Q: What is the target, and where is its site?

A: It is a cold-shock protein from the Bacteroidota/Chlorobiota group. The site spans strands rich in phenylalanine and neighbouring loops bearing charged residues.

Q: Here is the target: MQKGKLKFFDTSRGFGFIEPLDGGEDVFLHANNLAGMTSGEDLRDGQTIEYETEETEKGLSALNASPAEEAGGVR

And the starting nanobody: QVQLQESGGGLVQPGSSLRLSCAASGFTFDDAVEHWVRQAPGKGPEWVSIISVVSGHTNYATSVKGRFSISRDNPSKTLYLQMNSLRPEDSAVYYCARTDILDDSSGDPVRGRSYRGQGTQVTVSS

Co-folded model of the target and the binder:
Amino acid sequence: MQKGKLKFFDTSRGFGFIEPLDGGEDVFLHANNLAGMTSGEDLRDGQTIEYETEETEKGLSALNASPAEEAGGVR
Amino acid sequence: QVQLQESGGGLVQPGSSLRLSCAASGFTFDDAVEHWVRQAPGKGPEWVSIISVVSGHTNYATSVKGRFSISRDNPSKTLYLQMNSLRPEDSAVYYCARTDILDDSSGDPVRGRSYRGQGTQVTVSS
């Protein structure tokens, strides 16, 4: 399980990028790899995301991604 | 093929502004994310700002939010970084970068090739 900050998530295209907290290259996030209860519309820029990584020919991709903690603007 | 060339760096005093430019050529796809990364001596690369070419969505690293502004002139394919209220800790080589966003056979977005320019030096000191 790794953590990173969401650089952005484009809900119209269904993808985004995560900046790993421990450094390294950005991690590509496809909407289909969000954990089952997480929707792309629930994601916010700068939000901490927990995820697993898969190394592909084009770089790192996220698996089973979800918010690490949802505390900010939700009551 | 794809070439990115940064310009606009220089030596300035604290509190000054600079605008960096990144001229892009040679790509055949219009869908991409473009961003600025900087690297100071003795530090690893630090992401600065990102823009989605199609949606115009932007985001910034906490360290520069409120002081820097990313923009793109889509007709000229030129990426900009407006840097205001510069501080000595902003001194670094600034790189522009681009990652193409492609569609697979089902229309789902997939990561394409990534490109980075040669960098432009920004030095903030009195």

How should I read the results?

A: Every structure and effect on binding is computed, not measured. Numbering runs sequentially along each chain.

Q: Binder Leu102 grazes target Arg13, and Pro109 rests on target Arg13, Phe15 and His30. Would L102D with P109Y bind better or worse?

A: Better, by prediction, so this candidate becomes the incumbent. Tyr109 covers target Arg13 and Phe15, plausibly suiting an aromatic ring, while Asp102 only brushes target Lys58. Binder Asp103 loses its salt bridge to target Arg13, but binder Val54 gains contact there.

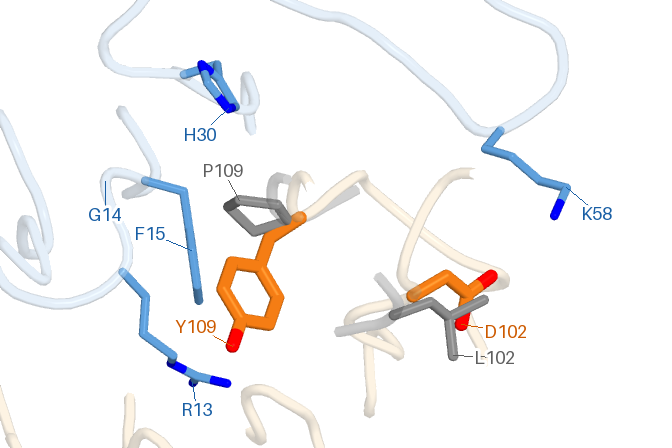
P109Y and L102D near target Arg13, Phe15 and Lys58, with old side chains gray, new ones orange and target residues blue. Dashes in these pictures mark polar contacts in a single prediction; the description keeps to bonds found in a majority of the models.

Q: Binder Ile50 contacts target Lys7 and Phe8; Ser55 skims target Asp10. How would you classify I50V with S55G?

A: As affinity-enhancing in the model; both carry forward. Val50 keeps only target Phe8, Gly55 makes no lasting contact, and binder His57 gains target Asp10. Smaller residues may let CDR2 settle differently.

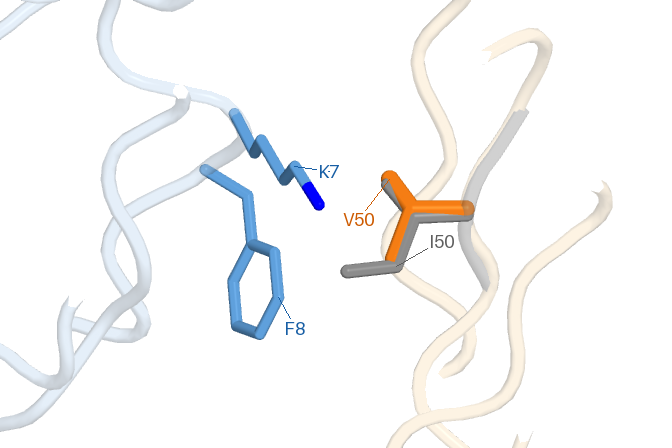
I50V beside target Lys7 and Phe8.

Q: Binder Val33 touches target Phe8 and Phe17, and Val50 shares that Phe8. Would V33Y with V50K make binding worse or better?

A: Far worse, computationally, with no reliable pose. A bulky ring and a charge may fit poorly against these phenylalanines.

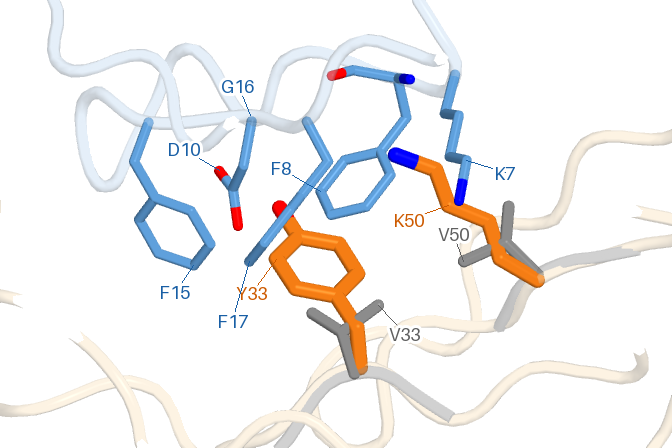
V33Y and V50K overlaid on the incumbent's pose, near target Phe8 and Phe17.

Q: Binder Asp31 pairs with target Arg13, and Asn59 hydrogen-bonds to target Lys7's backbone. Which way does D31Q with N59Y shift affinity?

A: Predicted affinity drops sharply. Gln31 holds no contact, and Tyr59 lies against target Phe8 and Asp45. That packing probably cannot repay two lost polar links.

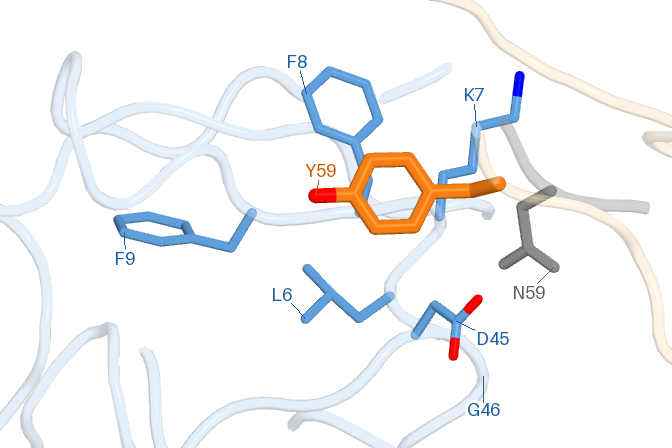
N59Y near target Lys7, Phe8 and Asp45.

Q: Binder His57 meets target Phe8 and Asp10, Tyr109 covers target Arg13 and Phe15, and Val110 grazes target Phe28. Would H57K, Y109P and V110T bind better or worse than the incumbent?

A: Much worse, by prediction. No dependable pose emerges; removing two rings from the interface may be the cause.

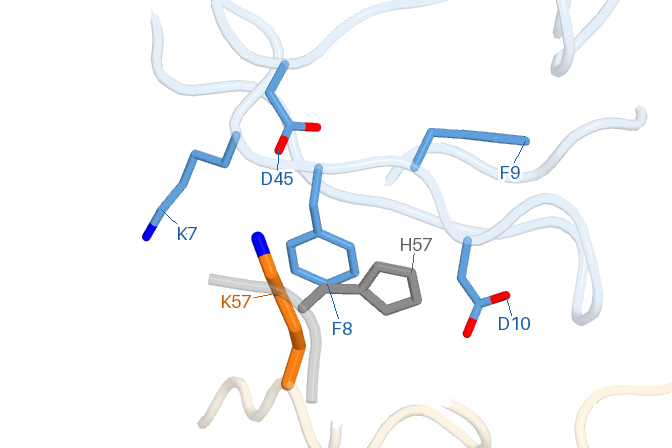
H57K near target Phe8 and Asp10.

Q: Binder Arg111 forms salt bridges with target Glu25 and Asp26, and hydrogen bonds with the target backbone at Asp26, Lys58 and Leu60. How do you classify R111P plus H57R, beside target Phe8 and Asp10?

A: As strongly affinity-reducing in the model, which cannot place it confidently. Proline has neither arginine's charge nor its hydrogen-bond donors, a likely handicap.

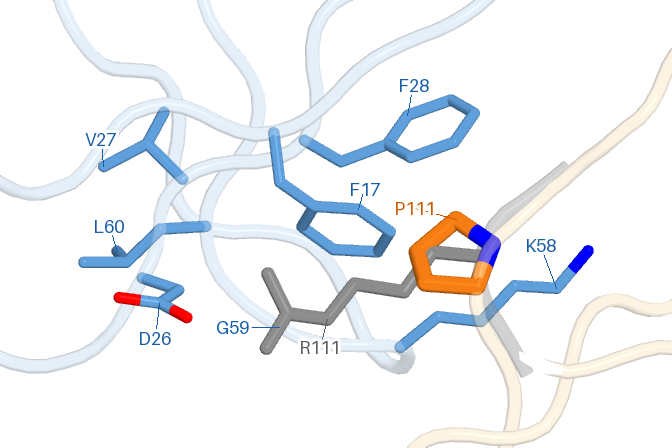
R111P near target Asp26, Lys58 and Leu60.

Q: Binder Val54 touches target Arg13, and Ile101 sits on target Phe15 and Phe17. Would V54Q and I101Y, with R111W at the salt-bridging position, hurt or help?

A: They are expected to hurt greatly. The pose is uncertain, but larger rings may crowd the site, and tryptophan cannot form salt bridges.

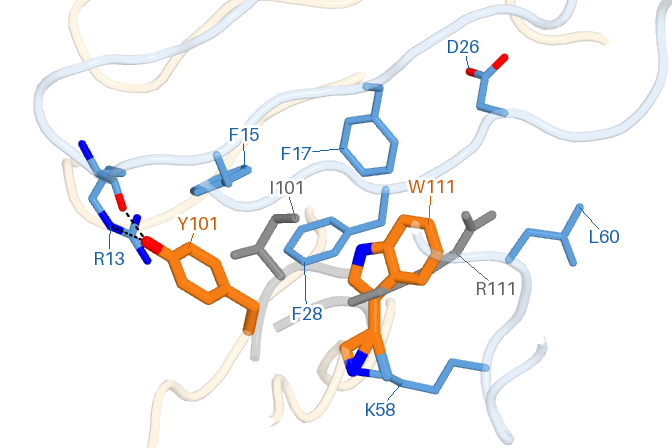
R111W and I101Y near target Phe15, Phe17 and Asp26.

Q: Where does affinity go with V50I, on target Phe8, and R111P, where arginine also contacts target Phe28?

A: Steeply downward, by prediction. Ile50 regains target Lys7, but Pro111 keeps only target Phe28. The lost polar network probably outweighs the added packing.

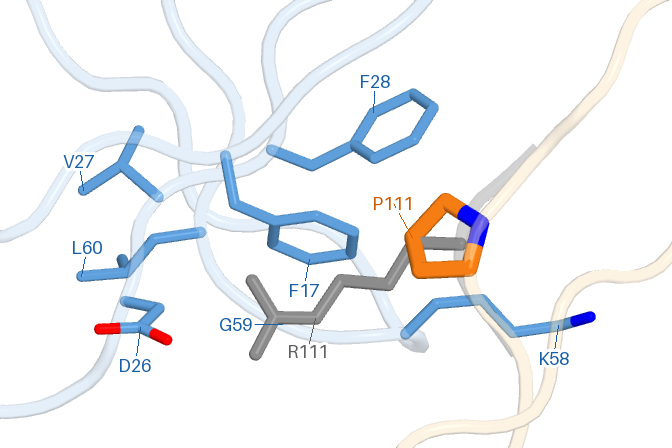
R111P near target Asp26 and Phe28.

Q: Binder Asp103 now lacks a stable partner. Would D103L, with V50I and R111P again, bind better or worse than the incumbent?

A: Worse in the model, though less severely than without D103L. Ile50 and Pro111 behave as before, and Leu103 has no partner either, so contacts don't explain the difference.

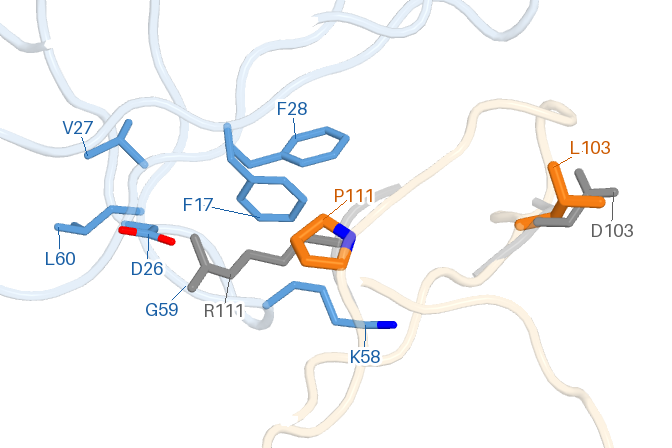
R111P and D103L, with target Asp26 and Phe28.

Q: How would you classify I101M, on target Phe15 and Phe17, with R111P, facing the target's acidic pair?

A: Strongly affinity-reducing, by computation, without a trustworthy pose. Flexible methionine may pack less snugly, but losing the arginine could suffice.

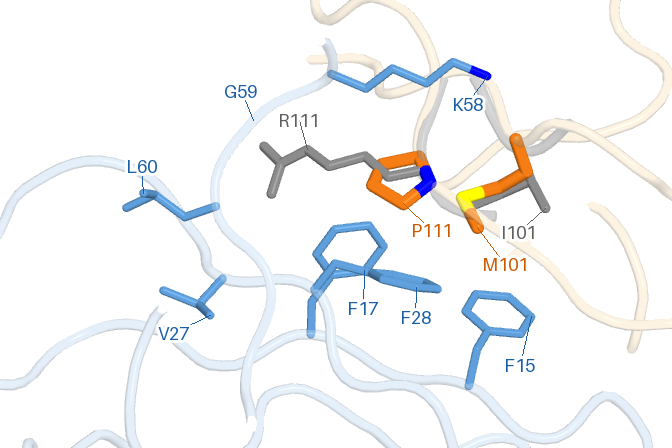
R111P and I101M near target Phe15, Phe17 and Phe28.

Q: Binder Phe29 has no regular target contact, Ser52 touches target Phe8, and Arg113 lies against target Lys58. Would F29S, S52E and R113E make binding worse or better?

A: Better, by prediction, giving a new incumbent. Glu52 retains target Phe8 and forms a salt bridge with target Arg13, despite the like charge of target Asp10 nearby. Glu113 pairs with target Lys58, and Ser29 stays unengaged. Complementary charge is the likely gain, though no replacement is isolated.

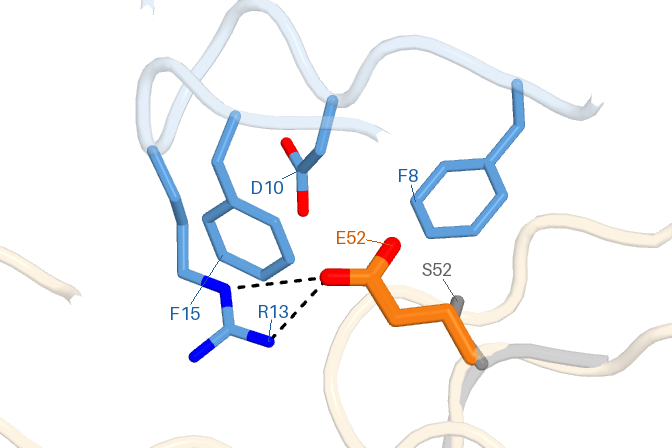
S52E among target Phe8, Asp10 and Arg13.

Q: Which way does affinity move with H57R, on target Phe8 and Asp10, and E113R, at the bridge to target Lys58?

A: Predicted affinity falls. Arg57 bridges to target Asp10 and trades target Phe8 for Phe9, while binder Asp102 takes over pairing with target Lys58. Putting Arg113 beside that lysine may outweigh these gains.

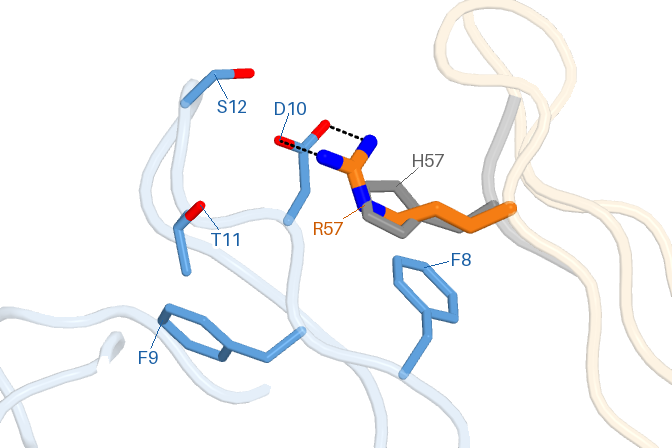
H57R near target Phe8, Phe9 and Asp10.

Q: Would V54W, against target Arg13, with R111S, at the target's acidic pair, bind better or worse than the incumbent?

A: Far worse, computationally, with no settled pose. Serine is probably too short to replace arginine's bonds, and tryptophan may crowd its neighbours.

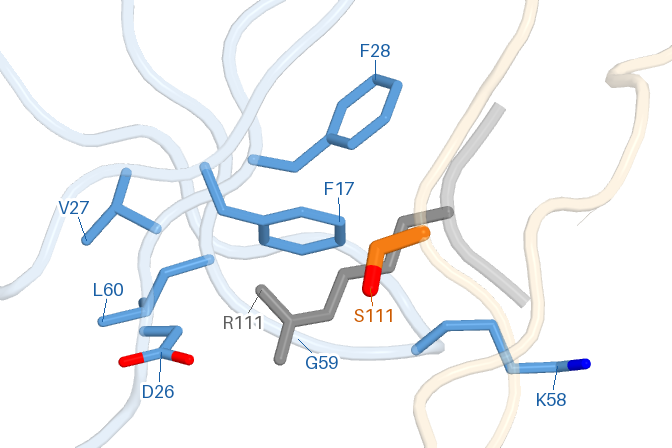
R111S near target Asp26, Phe28 and Leu60.

Q: Binder Gly55 skims target Asp10 and Arg13; Tyr109 covers target Arg13 and Phe15. How do you classify G55K with Y109R?

A: As strongly affinity-reducing, by prediction. Lys55 hydrogen-bonds to target Ser12. Arg109 keeps both partners but brings positive charge beside target Arg13, suggesting repulsion.

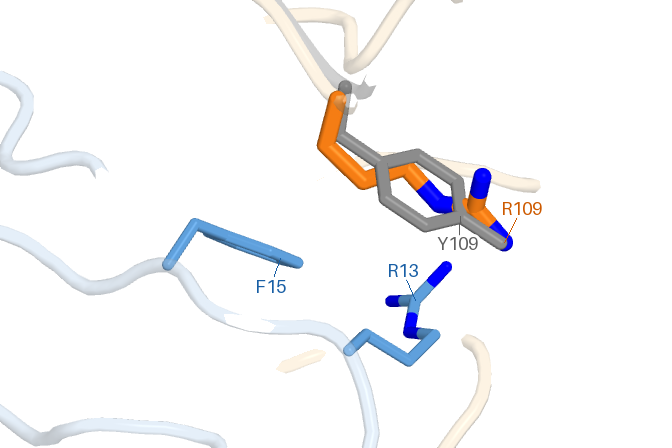
Y109R beside target Arg13 and Phe15.

Q: Would Y109W, on those same partners, and G112V, where glycine brushes target Lys58, hurt or help?

A: Modelled binding suffers greatly. Both positions keep their contacts, but binder Val54, Ile101 and Arg111 lose, respectively, target Arg13, target Phe17 and the salt bridge to target Asp26. Extra bulk may displace the loops.

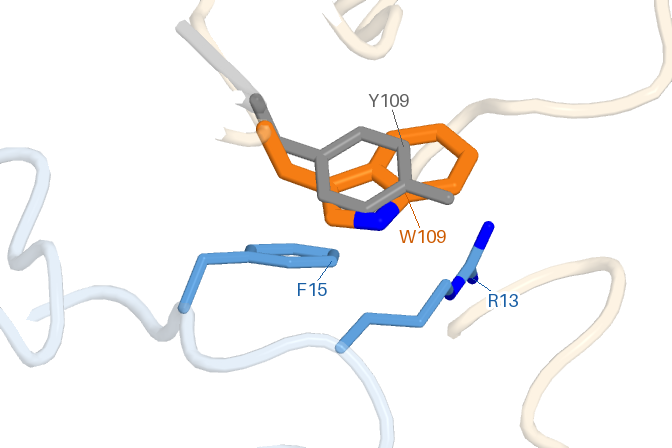
Y109W beside target Arg13 and Phe15.

Q: What shift follows V54G, on target Arg13, with R111E, at the bridges to target Glu25 and Asp26?

A: A large predicted drop. Gly54 hardly reaches target Arg13. Glu111 contacts target Phe17, Phe28 and Lys58 without the former polar bonds; an acid probably suits this acidic neighbourhood poorly.

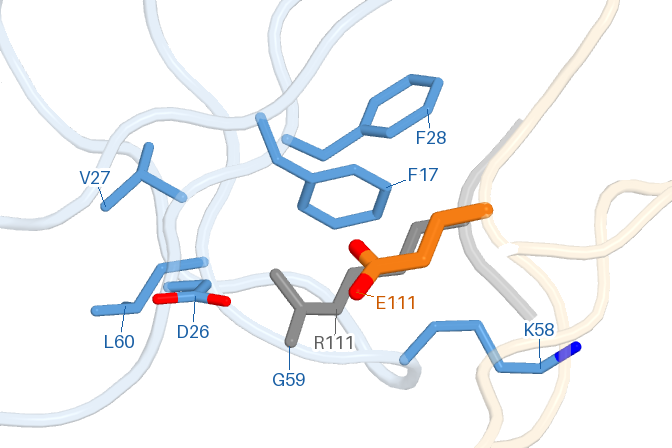
R111E near target Phe17, Asp26 and Lys58.

Q: Binder Glu52 pairs with target Arg13, and Arg111 with the target's two acids. Would E52A with R111P bind better or worse?

A: Much worse than the incumbent, by computation. Ala52 retains only target Phe8, and Pro111 only target Phe28, suggesting that packing cannot replace the charge pairs.

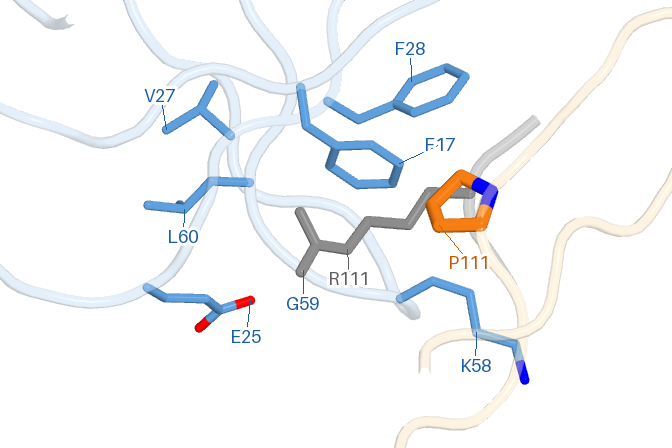
R111P near target Glu25 and Phe28.

Q: How would you classify the reversions V50I, G55S and E113R, currently on target Phe8, grazing target Asp10 and Arg13, and bridging target Lys58, respectively?

A: Affinity-reducing in the model. Ile50 reaches target Lys7 while binder His35 loses its hydrogen bond there, a possibly poor exchange. Ser55 is unengaged, and Arg113 cedes the salt bridge to binder Asp102.

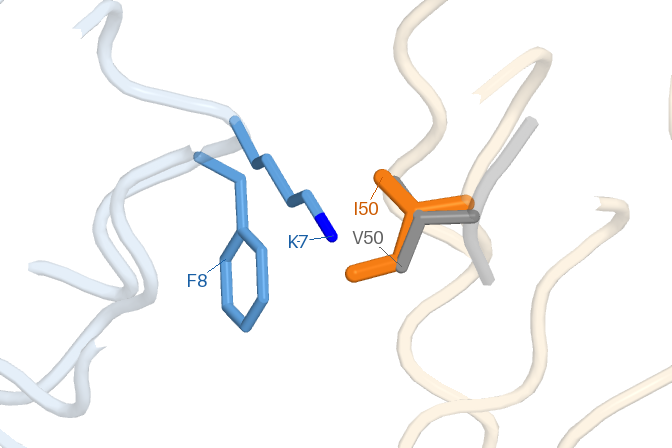
V50I beside target Lys7 and Phe8.

Q: Binder Thr58 just reaches target Asp45. Would T58S, with R111G at the target's acidic pair, make binding worse or better?

A: Far worse, by prediction, and the pose is unresolved. Losing the whole arginine side chain seems the likelier cause.

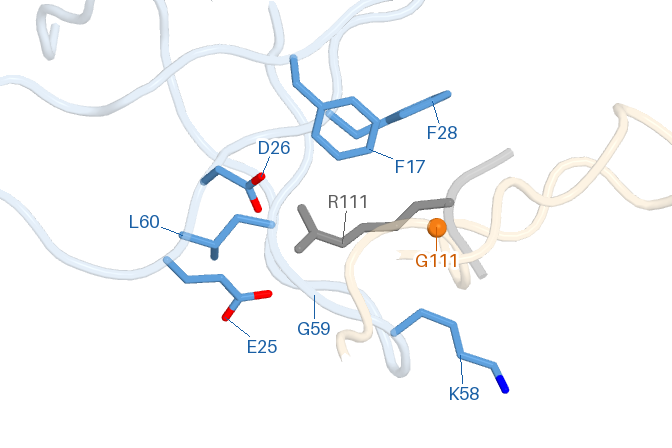
R111G overlaid on the incumbent's pose, near target Glu25, Asp26 and Phe28.

Q: Which candidate is best overall?

A: The one carrying L102D, P109Y, I50V, S55G, F29S, S52E and R113E. It is predicted to bind far better than the start, with moderate confidence in its interface.

Its sequence: QVQLQESGGGLVQPGSSLRLSCAASGFTSDDAVEHWVRQAPGKGPEWVSVIEVVGGHTNYATSVKGRFSISRDNPSKTLYLQMNSLRPEDSAVYYCARTDIDDDSSGDYVRGESYRGQGTQVTVSS

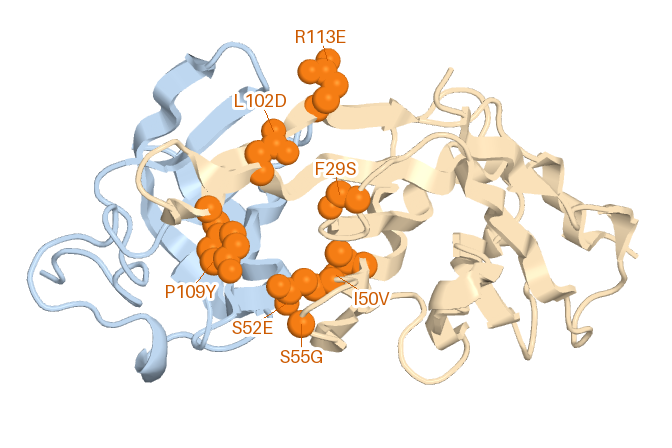
The final complex, target pale blue and binder pale orange, with changed side chains as orange spheres.

Q: What does this target want from a binder?

A: The predictions favor compact hydrophobic side chains, binder Val33, Val50 and Ile101, across target Phe8, Phe15 and Phe17, flanked by the rings of binder His57 and Tyr109. Around these they favor complementary charges: binder Asp31 and Glu52 for target Arg13, and binder Glu113 for target Lys58. Binder His35 and Asn59 supply hydrogen bonds to target Lys7.

Binder Arg111 appears central, joining target Glu25, Asp26 and nearby backbone. Every candidate replacing it fares worse, although none changes it alone. The predictions argue against removing that arginine, adding bulk at binder positions 33, 101 or 112, or placing positive charge beside target Arg13 or Lys58.